# Side-chain swaps in a nanobody against the ribonuclease P protein component

The target was the ribonuclease P protein component from Caldicellulosiruptor.

Target sequence: MNKYVALKKNEEFEACIRRGRFAAQEKVVVYSLKNGLTVSRFGISMSAKLGKATARNRFKRVVRAWILENIDKIKQGFDIVVIARRIKDDKIKAREIHLKDFKEDLERAFKRLRLLKEE

Starting nanobody, numbered sequentially along the chain: EVQLVESGGGLVQPGGSLRLSCAASGFTFSDYHMYWVRQAPGKGLEWVSEITLVLNYTKYADSVEGRFTISRDNAKNTLYLQMNSLRPEDTAVYYCAKTNSGRSLSNGATLSRGQGTLVTVSS

All structures and binding outcomes described here were computed, and none was measured.

## Step 1: L53T and G102I

The first step combined L53T in CDR2 with G102I in CDR3, and predicted affinity was far lower than for the starting design, which remained the parent. L53 had rested against target F22, V29 and Y31, while G102 had formed a backbone hydrogen bond with target F22. The variant could not be placed reliably on the target. Threonine may have been too small and polar for that patch, or isoleucine may have crowded the paired backbones.

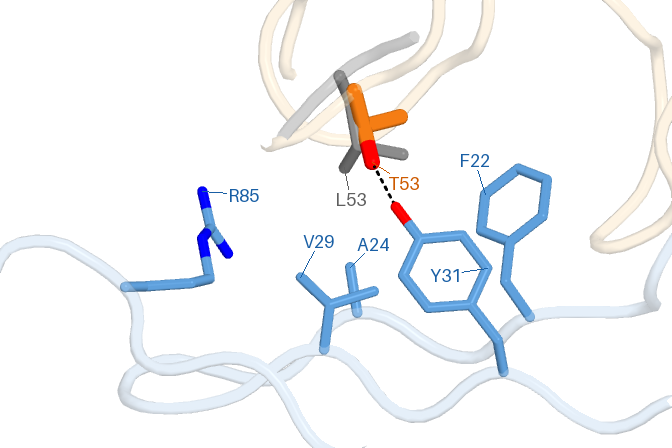
L53T near target F22, V29 and Y31, with the old side chain in gray, the new one in orange and target residues in blue. Here and below, any dashes link polar atoms that lie close in one sampled model; the description keeps to bonds found in a majority of the models.

## Step 2: D31M and Y57H

With D31M in CDR1 and Y57H in CDR2, predicted binding was greatly reduced. In the parent, D31 formed a salt bridge with target R85 and touched A24, and Y57 lay along the target helix at E14, I17 and R18. Methionine removed the charge and histidine offered a smaller, more polar ring. Either could have mattered, but no dependable model of the complex emerged.

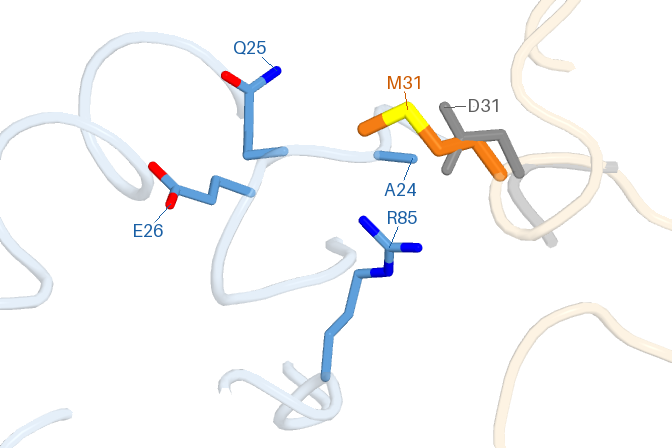
D31M beside target A24 and R85.

## Step 3: V54M and Y57A

The CDR2 swaps V54M and Y57A gave much lower predicted affinity. V54 had sat against target strand residues V29, Y31 and I83. Methionine lengthened that side chain, while alanine removed the ring that had covered the target helix. The binding geometry became uncertain, so crowding and lost coverage were only possible explanations.

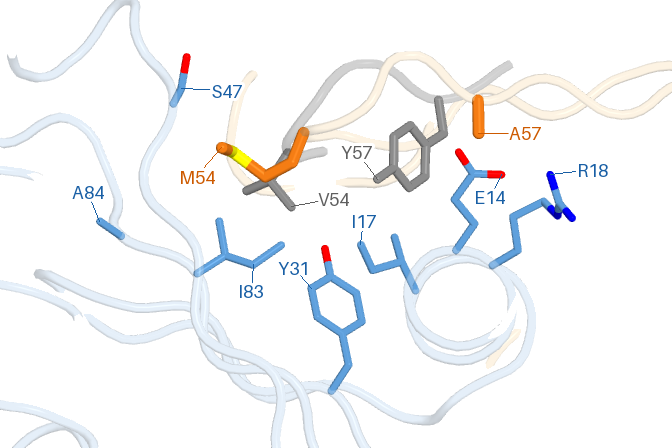
V54M and Y57A with target E14, I17, R18, Y31 and I83.

## Step 4: L53V and G102Y

Pairing L53V with G102Y sharply reduced predicted binding and left no trustworthy bound structure. Valine kept position 53 hydrophobic but shortened its reach toward target F22, V29 and Y31. Tyrosine added a large ring where glycine had approached the target backbone. As in step 1, both positions changed together, so neither could be blamed alone.

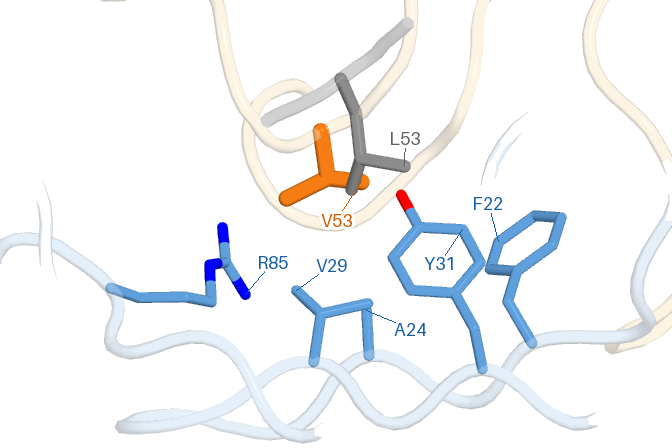
L53V facing target F22, V29 and Y31.

## Step 5: H33L and Y57W

Predicted affinity was lower after H33L in CDR1 and Y57W in CDR2. Leucine preserved the contact of H33 with target F22 but could not supply its hydrogen bond to target Y31. Tryptophan met target F13, E14 and I17 and gave up R18. Nearby, binder T58 gained a backbone hydrogen bond to target R18, while K59 lost touch with that arginine and L53 with target Y31. The missing histidine hydrogen bond was one plausible cost, and the parent was retained.

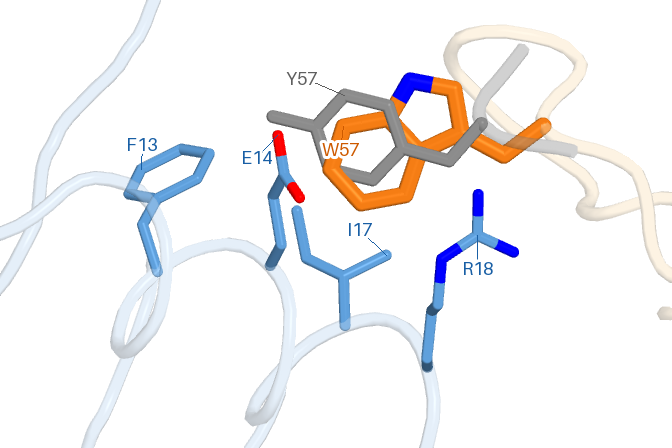
Y57W alongside target F13, E14, I17 and R18.

## Step 6: T52I and S101R

T52I in CDR2 and S101R in CDR3 left predicted binding essentially unchanged. T52 had touched target I17 and R18, whereas isoleucine touched only I17. S101 had made no lasting contact, and arginine brought a positive charge near target R112. Binder H33 gained contact with target Y31 as L53 and V54 lost it, and S106 reached target R19 as S104 lost its hydrogen bond there. These shifts may have balanced out, and neither swap was kept.

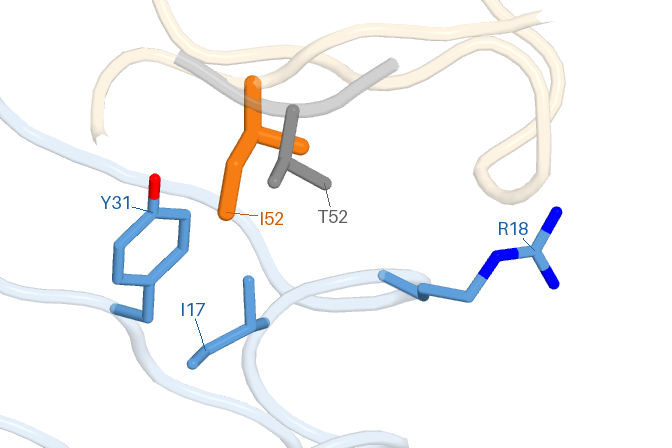
T52I near target I17, R18 and Y31.

## Step 7: H33L and E50D

When H33L was combined with E50D in CDR2, predicted affinity was far lower, and the complex could not be modelled with confidence. E50 had formed a salt bridge with target R18. Aspartate carried the same charge on a shorter side chain and may have fallen short of it, while leucine again lacked a group that could hydrogen-bond to target Y31.

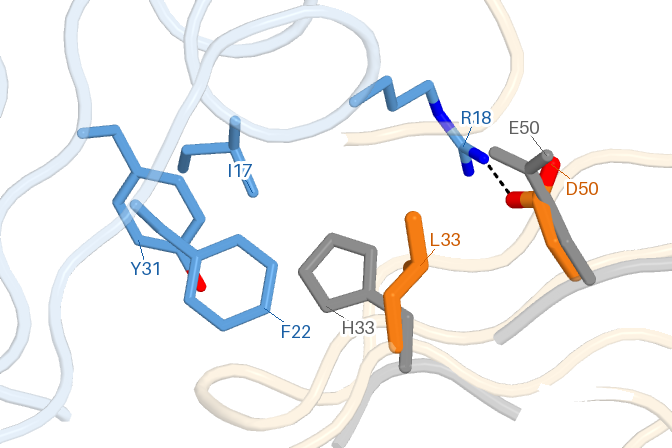
H33L and E50D with target I17, R18, F22 and Y31.

## Step 8: L53M and V54Y

The neighbouring swaps L53M and V54Y strongly reduced predicted binding. The parent's leucine and valine had together covered target F22, V29, Y31 and I83. A flexible methionine beside a bulky tyrosine may have fitted this strand surface poorly, although there was no reliable bound model in which to check.

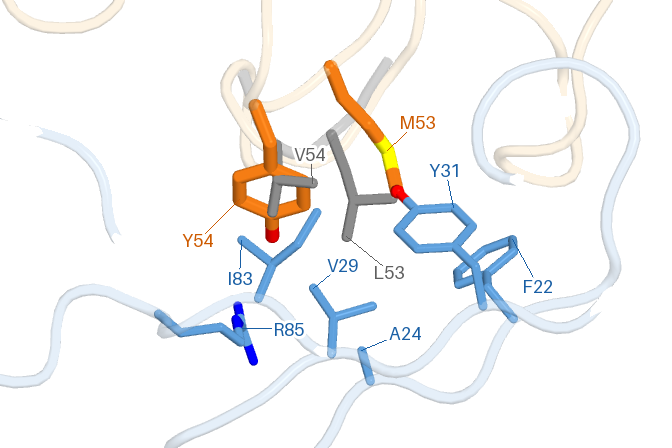
L53M and V54Y against target F22, V29, Y31 and I83.

## Step 9: S104T and N107Y

Two CDR3 swaps, S104T and N107Y, improved predicted binding, and the variant became the parent. S104 had touched target R19 and hydrogen-bonded to the backbone of R18 and R19. Threonine kept these interactions, added hydrogen bonds with target G20, and nestled against R18 and F22. Its hydroxyl preserved serine's chemistry, and its extra methyl group probably tightened the fit.

Y107 exchanged asparagine's hydrogen bond to the target R19 backbone for contact with target R19, G20, R21 and L33. Elsewhere, binder H33, L55 and S106 gained packing against target Y31, I83 and R19 respectively, while L53 lost target Y31 and Y57 lost target R18. This step alone could not divide the credit between the swaps.

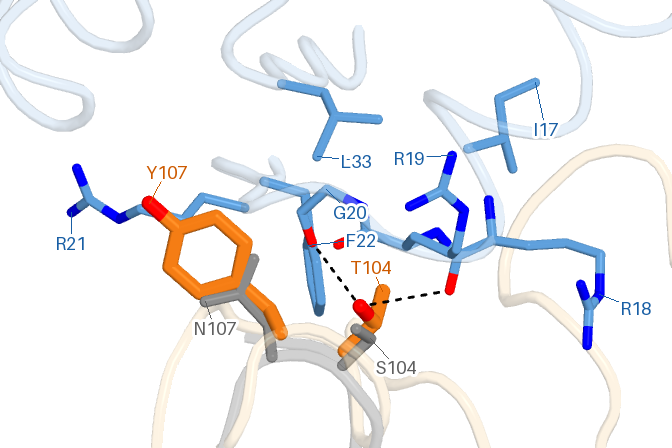
S104T and N107Y with target R18, R19, G20, R21, F22 and L33.

## Step 10: D31S and Y107S

Against the new parent, D31S with Y107S gave lower predicted affinity. S31 still hydrogen-bonded to target R85, but the salt bridge and the contact with target A24 were gone. S107 only grazed the surface that tyrosine had covered, and T104 lost its backbone pairing with target G20. Losing either the charge or the ring could have accounted for the decline.

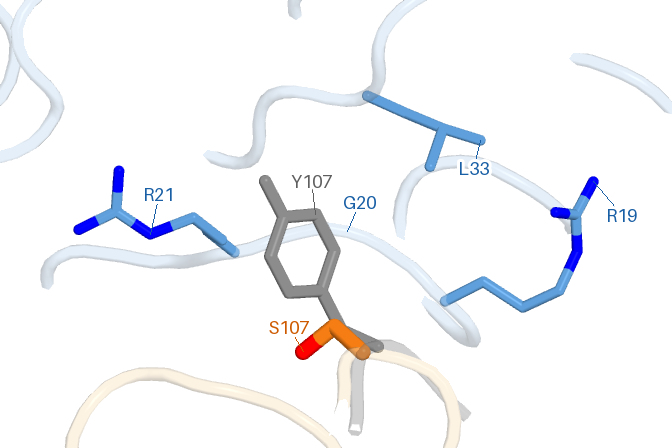
Y107S beside target R19, G20, R21 and L33.

## Step 11: R103Q and Y107L

Predicted binding was about the same with R103Q and Y107L in CDR3, so the parent stayed. Glutamine removed a positive charge near target R21 and only brushed F22. Leucine made no persistent contact, and T104 lost its hydrogen bond to the target R18 backbone and its backbone pairing with G20. Relief of repulsion may have offset these losses, or the tyrosine may have contributed less than its contacts suggested.

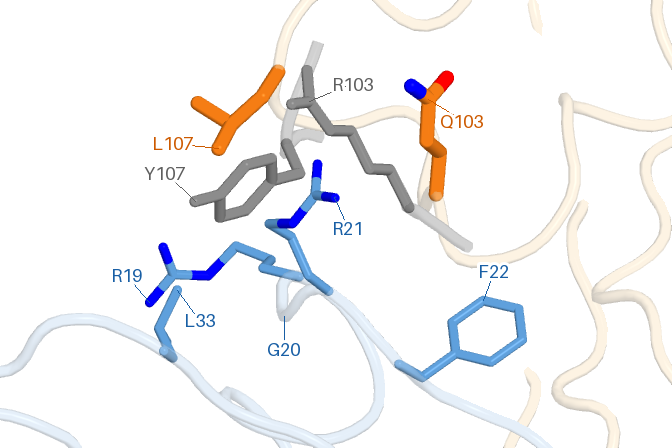
R103Q and Y107L near target R19, G20, R21 and F22.

## Step 12: Y57I and S106G

Y57I in CDR2 and S106G in CDR3 produced higher predicted affinity, and both were carried forward. Isoleucine maintained tyrosine's contacts with target E14 and I17, so an aromatic ring appeared unnecessary there. Glycine largely gave up serine's contact with target R19. Binder K59 formed a salt bridge with target E14, and the like-charge approaches of K59 to target R18 and R103 to target R21 disappeared. The benefit may therefore have come indirectly, through better placement of neighbouring charges.

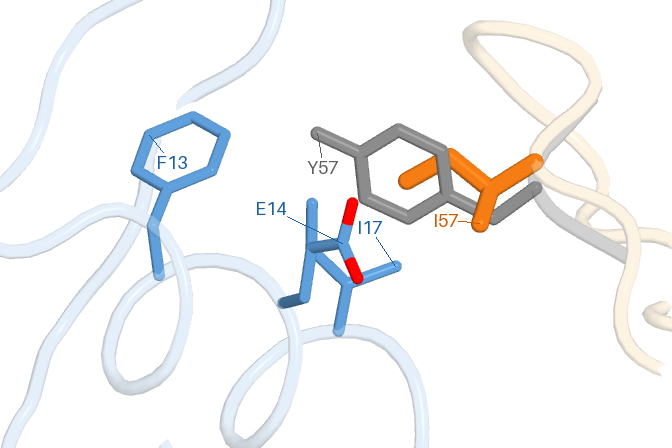
Y57I next to target F13, E14 and I17.

## Step 13: D31A and L53F

Introducing D31A and L53F into this parent reduced predicted binding. Alanine abolished the salt bridge with target R85, and binder S30 lost its backbone hydrogen bond to the same arginine. Phenylalanine reached only target F22 and V29, as leucine had, while H33 lost contact with target I17 and F22. A new salt bridge from E50 to target R19 and a contact from I57 to target R18 evidently did not compensate.

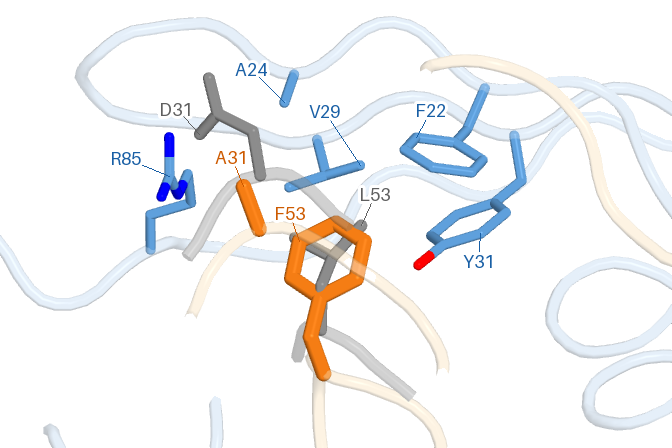
D31A and L53F with target F22, A24, V29 and R85.

## Step 14: V54A and R103K

V54A and R103K made no appreciable difference to predicted affinity and were not adopted. Alanine still touched target Y31 and I83, though no longer V29, which suggested that position 54 tolerated a smaller side chain. Lysine, like arginine, only skimmed target G20 and F22. T104 also lost its hydrogen bond to the target R19 backbone.

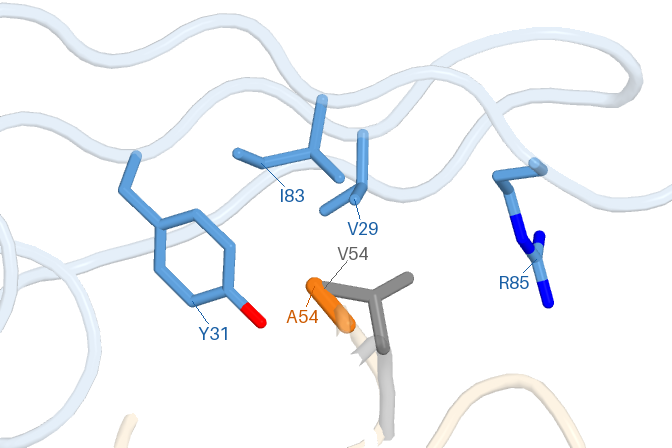
V54A facing target V29, Y31 and I83.

## Step 15: H33I and Y107L

With H33I and Y107L, predicted affinity was much lower. H33 had fitted among target I17, F22 and Y31 and hydrogen-bonded to Y31, whereas isoleucine retained only F22. L107 kept tyrosine's contacts with target G20 and R21, and L53 regained target Y31. Because Y107L had been tolerated in step 11, loss of the histidine was the likelier cause.

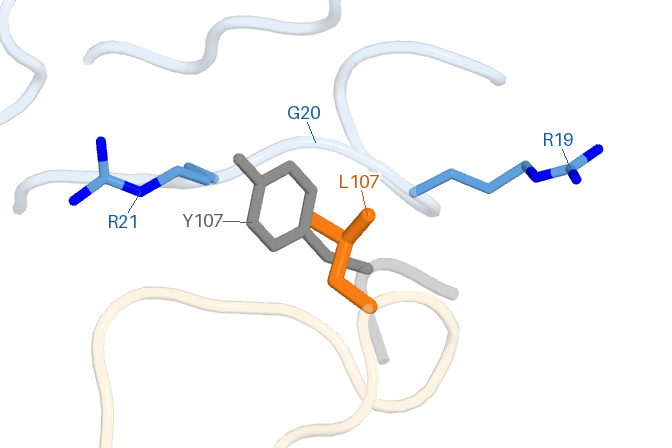
Y107L beside target R19, G20 and R21.

## Step 16: R103Y and Y107K

Predicted binding improved with R103Y and Y107K, and both swaps were kept. R103 had scarcely engaged the target, but tyrosine lay against target R21, and neighbouring G102 gained a backbone hydrogen bond to that residue. K107 gave up the contacts with target G20 and R21 and made no stable new ones. An aromatic ring can lie favourably against arginine, so Y103 plausibly supplied the gain, although it was not tested alone.

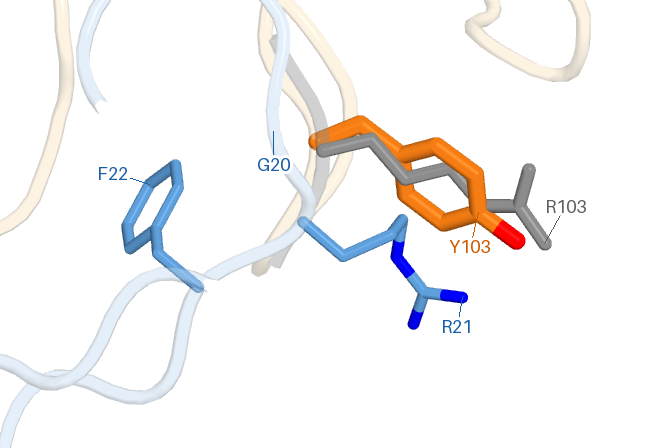
R103Y near target G20, R21 and F22.

## The design with Y57I, R103Y, S104T, S106G and N107K

The variant from step 16 was the best overall. Its predicted affinity was far higher than that of the starting nanobody, and its interface was modelled with confidence.

Final sequence: EVQLVESGGGLVQPGGSLRLSCAASGFTFSDYHMYWVRQAPGKGLEWVSEITLVLNITKYADSVEGRFTISRDNAKNTLYLQMNSLRPEDTAVYYCAKTNSGYTLGKGATLSRGQGTLVTVSS

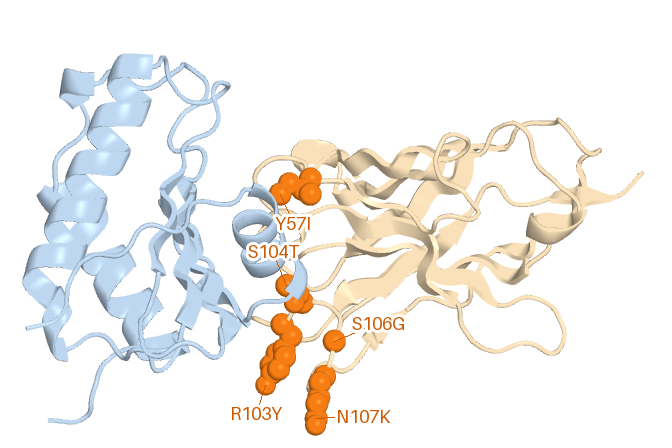
The whole final complex, with the target in pale blue, the binder in pale orange and the side chains that differ from the start as orange spheres.

## What the predictions favoured for this target

Every step changed two residues, so the preferences at single positions were inferences. On the target strands, the predictions favoured binder H33, which combined packing with a hydrogen bond to target Y31, and aliphatic residues at binder positions 53 to 55 over target F22, V29, Y31 and I83. Around this core they favoured complementary charges: binder D31 for target R85, E50 for target R18 and K59 for target E14. Isoleucine sufficed at position 57 to cover target I17.

In CDR3, the preferred arrangement was glycine at 102 for backbone pairing with target F22, tyrosine at 103 against target R21, and threonine at 104 to hydrogen-bond with the target backbone from R18 to G20. Positions 106 and 107 needed no firm contact in the final design.

The changes to avoid were those that accompanied reduced predicted binding: removing the charge at 31, making 33 aliphatic, shortening the acid at 50, replacing L53, enlarging V54, putting alanine, histidine or tryptophan at 57, or adding a bulky side chain at 102.